# Antibody variants against the Nesterenkonia glycerol operon regulatory protein

Target, the glycerol operon regulatory protein from Nesterenkonia: MQSVDRALEILEVIHAHGGQLSLSELATQTGLPAPTAHRLLRTMIAKGYIRQLANRSYCLGEKLILLGEAAAARA

Starting antibody Fv, numbered sequentially along each chain: VH: EVQLVESGGGLIQPGGSLRLSCVVSGFTISKYGMSWIRQAPGKGLEWVSVINNKGQIDYADSVKGRFTISRDSSQNTLYLQMNSLRAEDTAVYYCARIGYGPDAWGQGTLVTVSS VL: DIQMTQSPSPLSASVGDRVTITCQASQDIVNIVNWYQQKPGKAPKLLIHDADRLQAGVPSRFSGSGSGTDFTFTISSLQPEDIATYYCQQNFDYPSTFGGGTKVEIK

Backbone model:
Amino acid sequence: MQSVDRALEILEVIHAHGGQLSLSELATQTGLPAPTAHRLLRTMIAKGYIRQLANRSYCLGEKLILLGEAAAARA
Amino acid sequence: EVQLVESGGGLIQPGGSLRLSCVVSGFTISKYGMSWIRQAPGKGLEWVSVINNKGQIDYADSVKGRFTISRDSSQNTLYLQMNSLRAEDTAVYYCARIGYGPDAWGQGTLVTVSS
Amino acid sequence: DIQMTQSPSPLSASVGDRVTITCQASQDIVNIVNWYQQKPGKAPKLLIHDADRLQAGVPSRFSGSGSGTDFTFTISSLQPEDIATYYCQQNFDYPSTFGGGTKVEIK
């Protein structure tokens, strides 16, 4: 599904670029229109996968810690 | 050092065609968004077209159907094919790199559309 | 299309003055606003991107602020070399659009 691919790419791009990126940087890196990236980011924030910093950049959210711990426990 | 050098401008009659070139150095053209922006004499800046780093293209309504943006990654060159030129297309045309971080511009090439 | 309404234009100020230029977007553009300086006969130069991010090598007397629809560009202490026309640009959605420009002069 195209929206799932886009959301996962946002997470991977943030990780690959030092752990935080602005909306304009995310749109550039993903090739998404900024309105599309912004809508996805708001959804991901509501679900805990992304957090917005005081400087308005976006970083990985705490939900990913919980998921990572569960995955590591099964390794 | 990042450099953008436009060429291909000149005097042309209405209805004519011109092809602008922008040779870039100091970066790989396909890794960035690239844009054409124009400025009519004594006027402000007007965005014309973009090709992003994924190859997606868009145009201002005023030029859609008449202008075509393209790039040749092997020559590190951006193009603007301008057909059916009108007097209102008279402007300095700037090539610009569009990305996150420093925005770099060429010095422009003048296109004059006059009878 | 997103309209960018820039004011004032023109603007006269003395060396050392605080200069403020504003842009209002016709719809919410988050913070994706750039500010450019253009001197006569030259290409525009990017000073600030994403409303408040200063470009490398740009003097710290230049700053920007705002989000949503209202954006401000400030020169904290005007210098003679700052005589130029300043433009805002939204880069949030296509077509990308510029404000009408503010010509800053020394009185």

All structures are computed models, and the binding outcomes are predicted from them rather than measured.

## 1. What does heavy-chain G99R + light-chain Y94T do?

Result: Predicted binding is stronger, and this variant becomes the working design. Heavy-chain Gly99 only grazes target Thr28, whereas Arg99 hydrogen-bonds to it through its own backbone. Light-chain Arg53 also gains a hydrogen bond to the backbone of target Asn55. Light-chain position 94 makes no lasting contact before or after, though an indirect contribution remains possible.

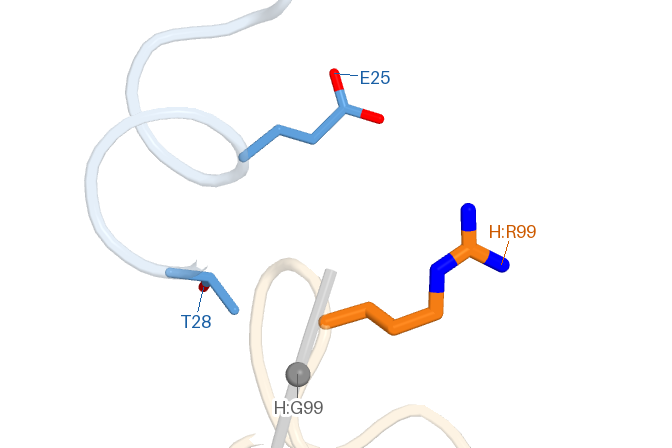
Heavy-chain G99R near target Glu25 and Thr28, with the old side chain gray, the new orange and the target blue. Throughout, dashed lines are the polar contacts of just the one model drawn; the description keeps to bonds found in a majority of the models.

## 2. How does heavy-chain R99L + light-chain D50Y fare?

Result: The pair is predicted to weaken binding greatly. In the working design, heavy-chain Arg99 hydrogen-bonds to target Thr28, and light-chain Asp50 to target Ser22 and Ser24. A bulky tyrosine may fit poorly beside these serines, but the variant cannot be placed reliably, so its contacts are unknown.

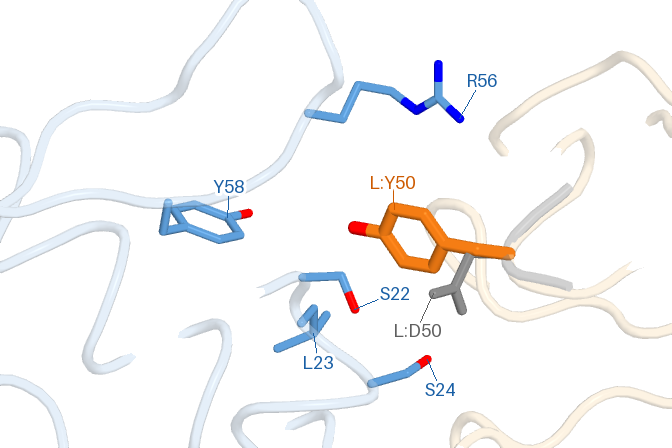
Light-chain D50Y near target Ser22, Ser24 and Arg56.

## 3. What comes of light-chain N31D + F92W?

Result: These substitutions are predicted to strengthen binding, and both join the working design. Asp31 turns a glancing contact with target Arg56 into packing and a salt bridge, and light-chain Asp50 and Asp52 also engage that arginine. Trp92 keeps phenylalanine's contacts with target Ala34 and Pro35, and its larger ring reaches His38. Either substitution may outweigh the apparent costs: light-chain Asp93 leaves target Pro35, and light-chain Arg53 sits near the likewise positive Arg56.

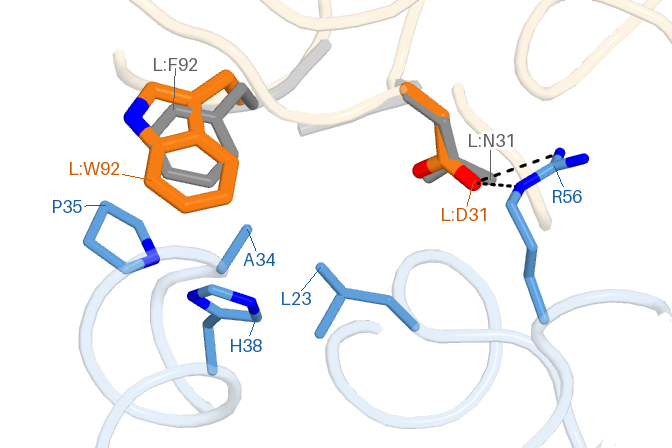
Light-chain N31D + F92W with target Ala34, Pro35, His38 and Arg56.

## 4. What about heavy-chain G33L + R99K?

Result: Predicted binding is weaker. Leu33 adds packing against target Thr28, while Lys99 keeps the backbone bond there but lacks the salt bridge that Arg99 now makes with target Glu25. Heavy-chain Asn52 and Asn53 lose hydrogen bonds to the target backbone, perhaps because leucine needs more room than glycine.

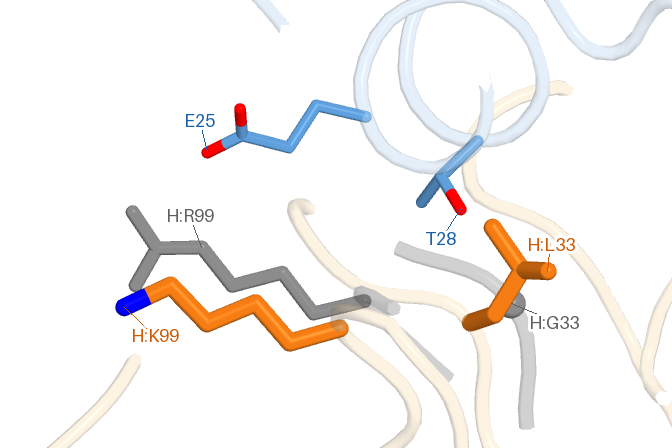
Heavy-chain G33L + R99K beside target Glu25 and Thr28.

## 5. What does heavy-chain Y32N + light-chain I32V change?

Result: The pair is predicted to be harmless but brings no gain, so it is not kept. Heavy-chain position 32 gives up a faint contact with target Gln29, and the shorter valine holds target Leu23 but not Ser24. Heavy-chain Asn52 also loses its bond to target Gly31. These contacts appear dispensable here.

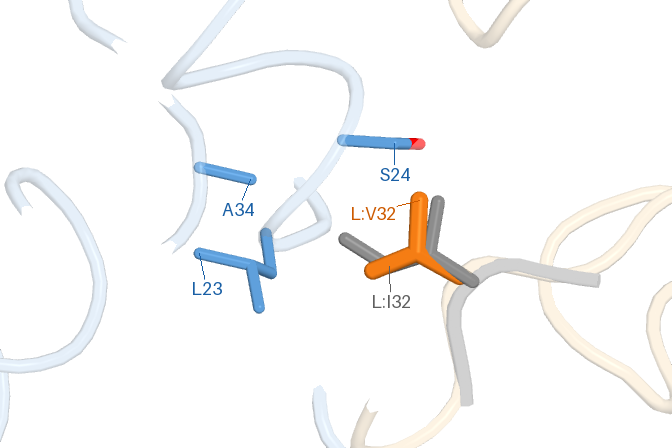
Light-chain I32V near target Leu23, Ser24 and Ala34.

## 6. How does heavy-chain I98T + light-chain D31W compare?

Result: This variant is predicted to weaken binding. Trp31 lies against target Leu23 and Arg56 but cannot form aspartate's salt bridge, and Thr98 drops a marginal contact with target Thr28. Heavy-chain hydrogen bonds to target Thr28 and Gly31 also disappear. The added packing, and new contacts from heavy-chain Asn53 to target Gln29, apparently cannot compensate.

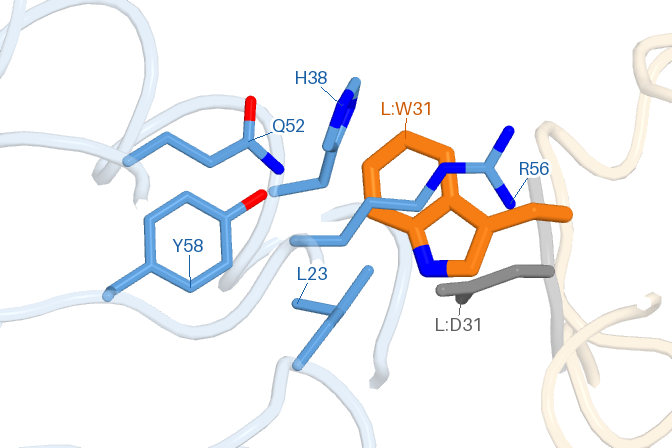
Light-chain D31W with target Leu23, His38 and Arg56.

## 7. What happens with heavy-chain R99I + light-chain I32V?

Result: Predicted binding is about the same, and the working design stays. Ile99 loses the salt bridge to target Glu25 but retains the backbone bond to Thr28. Val32 again loses target Ser24, while light-chain Trp92 gains contact with target Leu23. The Glu25 salt bridge therefore seems optional.

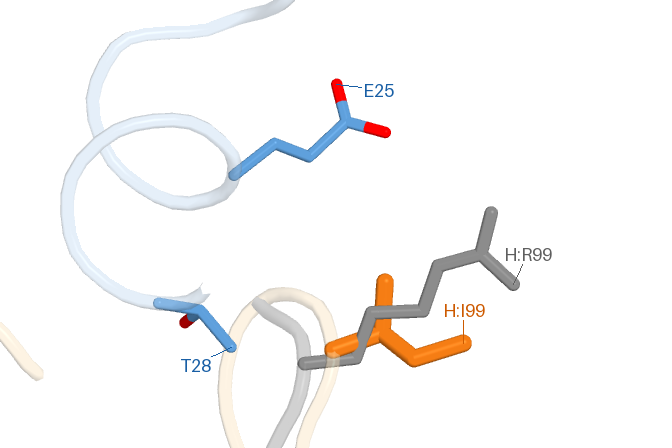
Heavy-chain R99I beside target Glu25 and Thr28.

## 8. What does light-chain V30D + W92M do?

Result: Predicted binding is much weaker. Val30 and Trp92 normally cover target His38, with Trp92 also spanning Ala34 and Pro35. Adding a charge and removing a broad ring could both spoil this packing, but there is no dependable model of the variant complex to confirm it.

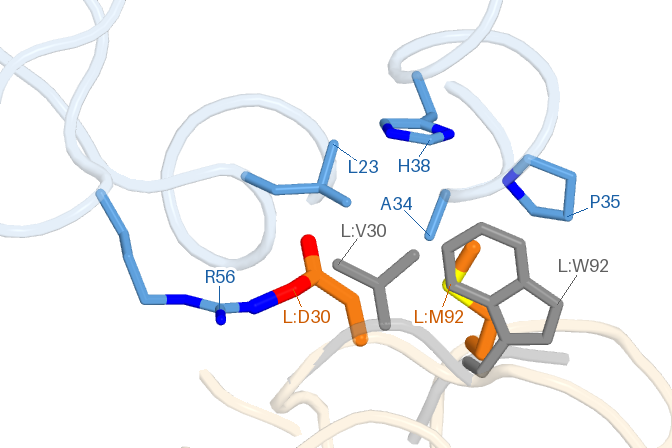
Light-chain V30D + W92M near target Ala34, Pro35 and His38.

## 9. How does heavy-chain K54S + R99Q fare?

Result: The substitutions are predicted to be harmful together. Lys54 forms a salt bridge with target Glu9 and a hydrogen bond to the Thr30 backbone, and the short serine makes neither. Gln99 keeps its bond to target Thr28 but loses Glu25, and bonds to target Gly31 and Ser22 vanish elsewhere. Since position 99 tolerates uncharged isoleucine, losing Lys54 is the likelier cause.

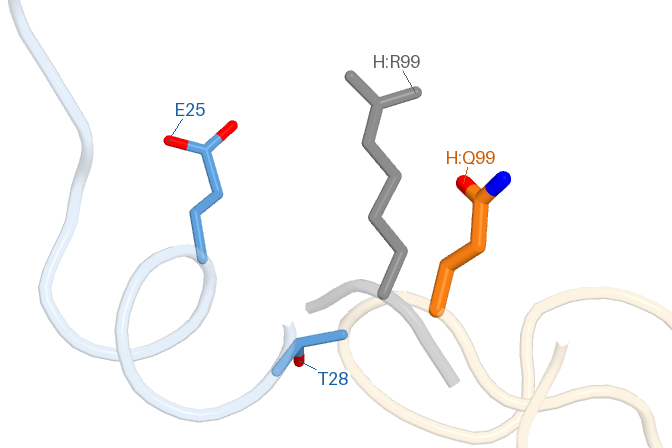
Heavy-chain R99Q with target Glu25 and Thr28.

## 10. What comes of light-chain D31R + N91L?

Result: Predicted binding is far weaker. Arg31 still rests against target Arg56, but two positive charges now replace a salt bridge. Hydrogen bonds to target Arg56 and Gly31 are lost elsewhere. Position 91 only brushes target Ala34 either way, so repulsion is the more evident explanation.

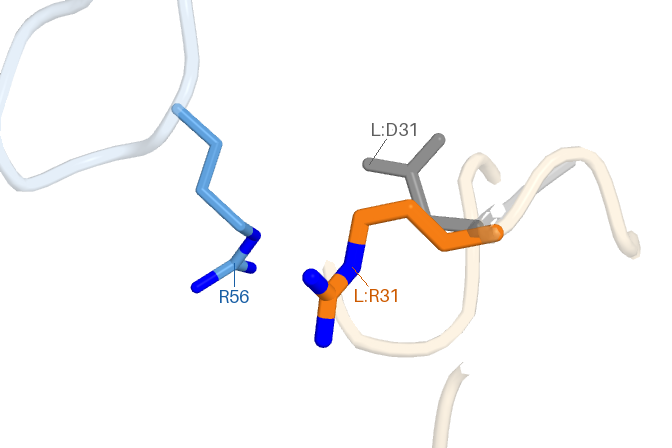
Light-chain D31R beside target Arg56.

## 11. What about light-chain D50T + N91Y?

Result: This combination is predicted to be very harmful. Thr50 keeps the backbone bond to target Arg56 but loses aspartate's bonds to Ser22 and Ser24, whose hydroxyls probably favor a carboxylate partner. Tyr91 loses a slight contact with target Ala34, and its bulk may contribute too.

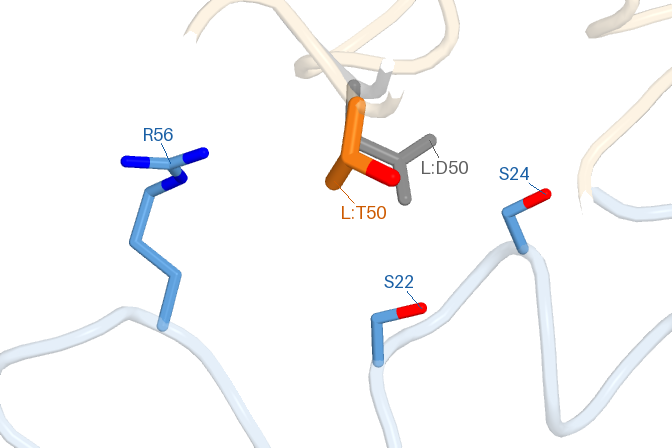
Light-chain D50T near target Ser22, Ser24 and Arg56.

## 12. How does light-chain D31Y + D52N compare?

Result: The variant has weaker predicted binding. Tyr31 still packs against target Arg56 and Asn52 hardly reaches it, leaving neither salt bridge. Light-chain Asp50 loses its bond to that arginine, and light-chain Val30 leaves target His38. Packing seems a poor replacement for charge pairing here.

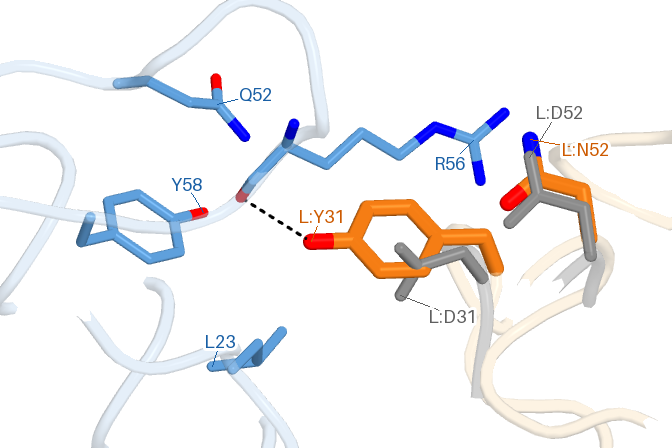
Light-chain D31Y + D52N with target Leu23, Gln52, Arg56 and Tyr58.

## 13. What happens with heavy-chain K54A + light-chain D52Y?

Result: The pair is predicted to weaken binding sharply. Ala54 loses target Glu9 and Thr30. Tyr52 trades its salt bridge with target Arg56 for packing and a bond to the Asn55 backbone, while hydrogen bonds to target Thr28 and Arg56 lapse elsewhere. Removing charge pairs from two separate patches may explain the large effect.

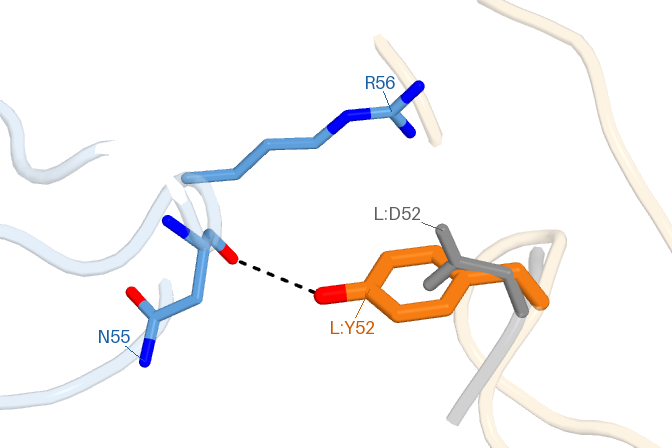
Light-chain D52Y beside target Asn55 and Arg56.

## 14. What does heavy-chain G33A + N52I change?

Result: Binding is predicted to be much weaker. Isoleucine's side chain cannot make Asn52's hydrogen bond to the target Gly31 backbone, and heavy-chain Asn53 loses its bonds to target Thr28 and Gln29. Ala33, like glycine, makes no stable contact. Because variant 5 tolerates losing the Gly31 bond, a wider disturbance of the loop by either substitution is plausible.

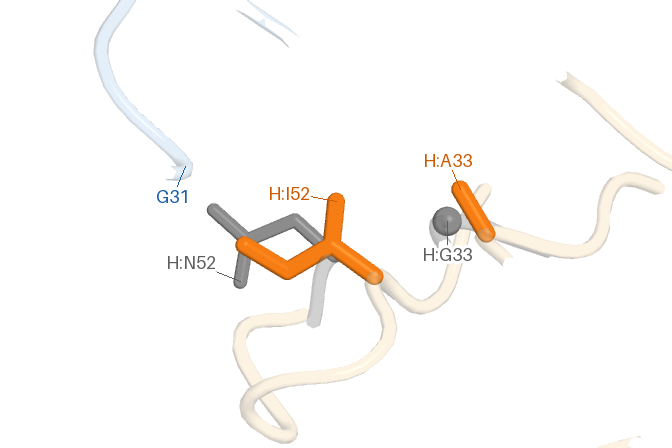
Heavy-chain G33A + N52I near target Gly31.

## 15. How does heavy-chain Q56M + light-chain D31N fare?

Result: Predicted binding weakens. Met56 sheds only a faint contact with target Gly31. Asn31 preserves packing against target Arg56 but not the salt bridge, and light-chain Asp50 and Asp52 lose their bonds to that arginine too. Asparagine resembles aspartate in shape, which suggests that the charge organizes this cluster.

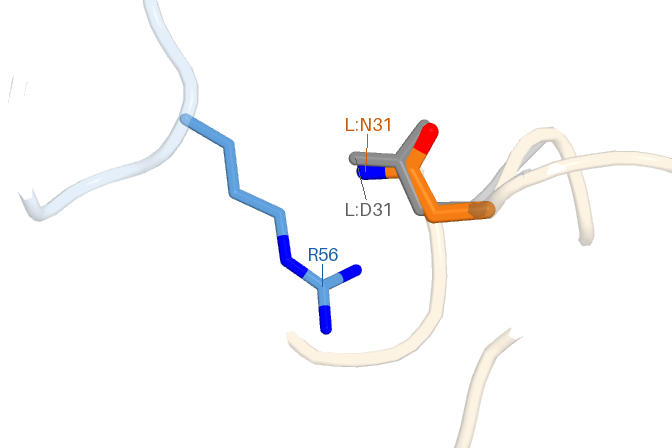
Light-chain D31N with target Arg56.

## 16. What comes of light-chain D31G + D52G?

Result: The change is predicted to be harmful. Neither glycine holds target Arg56, so both salt bridges disappear. Light-chain Asp50 swaps its bond to Arg56 for one to the target Ser24 backbone, and light-chain Arg53 no longer crowds Arg56, but these shifts appear insufficient.

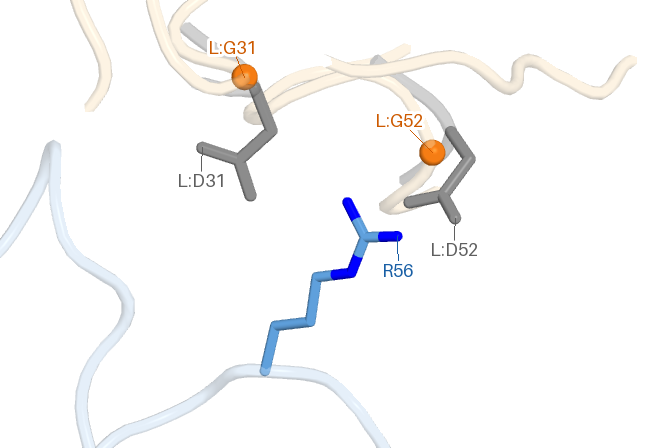
Light-chain D31G + D52G beside target Arg56.

## Which design comes out best?

Variant 3 does, with far stronger predicted binding than the start, although confidence in its modeled interface is only moderate. It carries heavy-chain G99R and light-chain N31D + F92W + Y94T.

Final sequence: VH: EVQLVESGGGLIQPGGSLRLSCVVSGFTISKYGMSWIRQAPGKGLEWVSVINNKGQIDYADSVKGRFTISRDSSQNTLYLQMNSLRAEDTAVYYCARIRYGPDAWGQGTLVTVSS VL: DIQMTQSPSPLSASVGDRVTITCQASQDIVDIVNWYQQKPGKAPKLLIHDADRLQAGVPSRFSGSGSGTDFTFTISSLQPEDIATYYCQQNWDTPSTFGGGTKVEIK

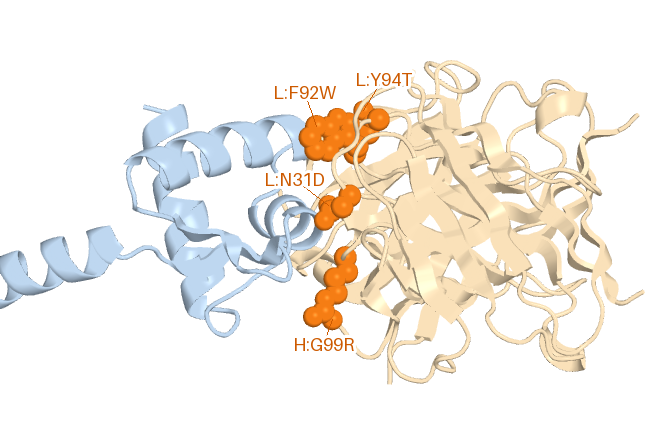
The final complex, with the target pale blue, the binder pale orange and side chains that differ from the start as orange spheres.

## What does this target want from a binder?

The substitutions come in pairs, so individual roles are inferred. On the light chain, the predictions favor acidic side chains: Asp31 and Asp52 around target Arg56, and Asp50 facing target Ser22 and Ser24. They also favor nonpolar Val30 and a broad aromatic at position 92 over target Ala34, Pro35 and His38.

On the heavy chain, they favor the long, positive Lys54 near target Glu9, the amides of Asn52 and Asn53 along the target backbone, and glycine at position 33. Position 99 bonds to target Thr28 through its backbone and accepts arginine or isoleucine.

The predictions argue against neutral or positive replacements for the aspartates around target Arg56, against shortening heavy-chain Lys54, and against trading the polar bonds at these sites for extra bulk.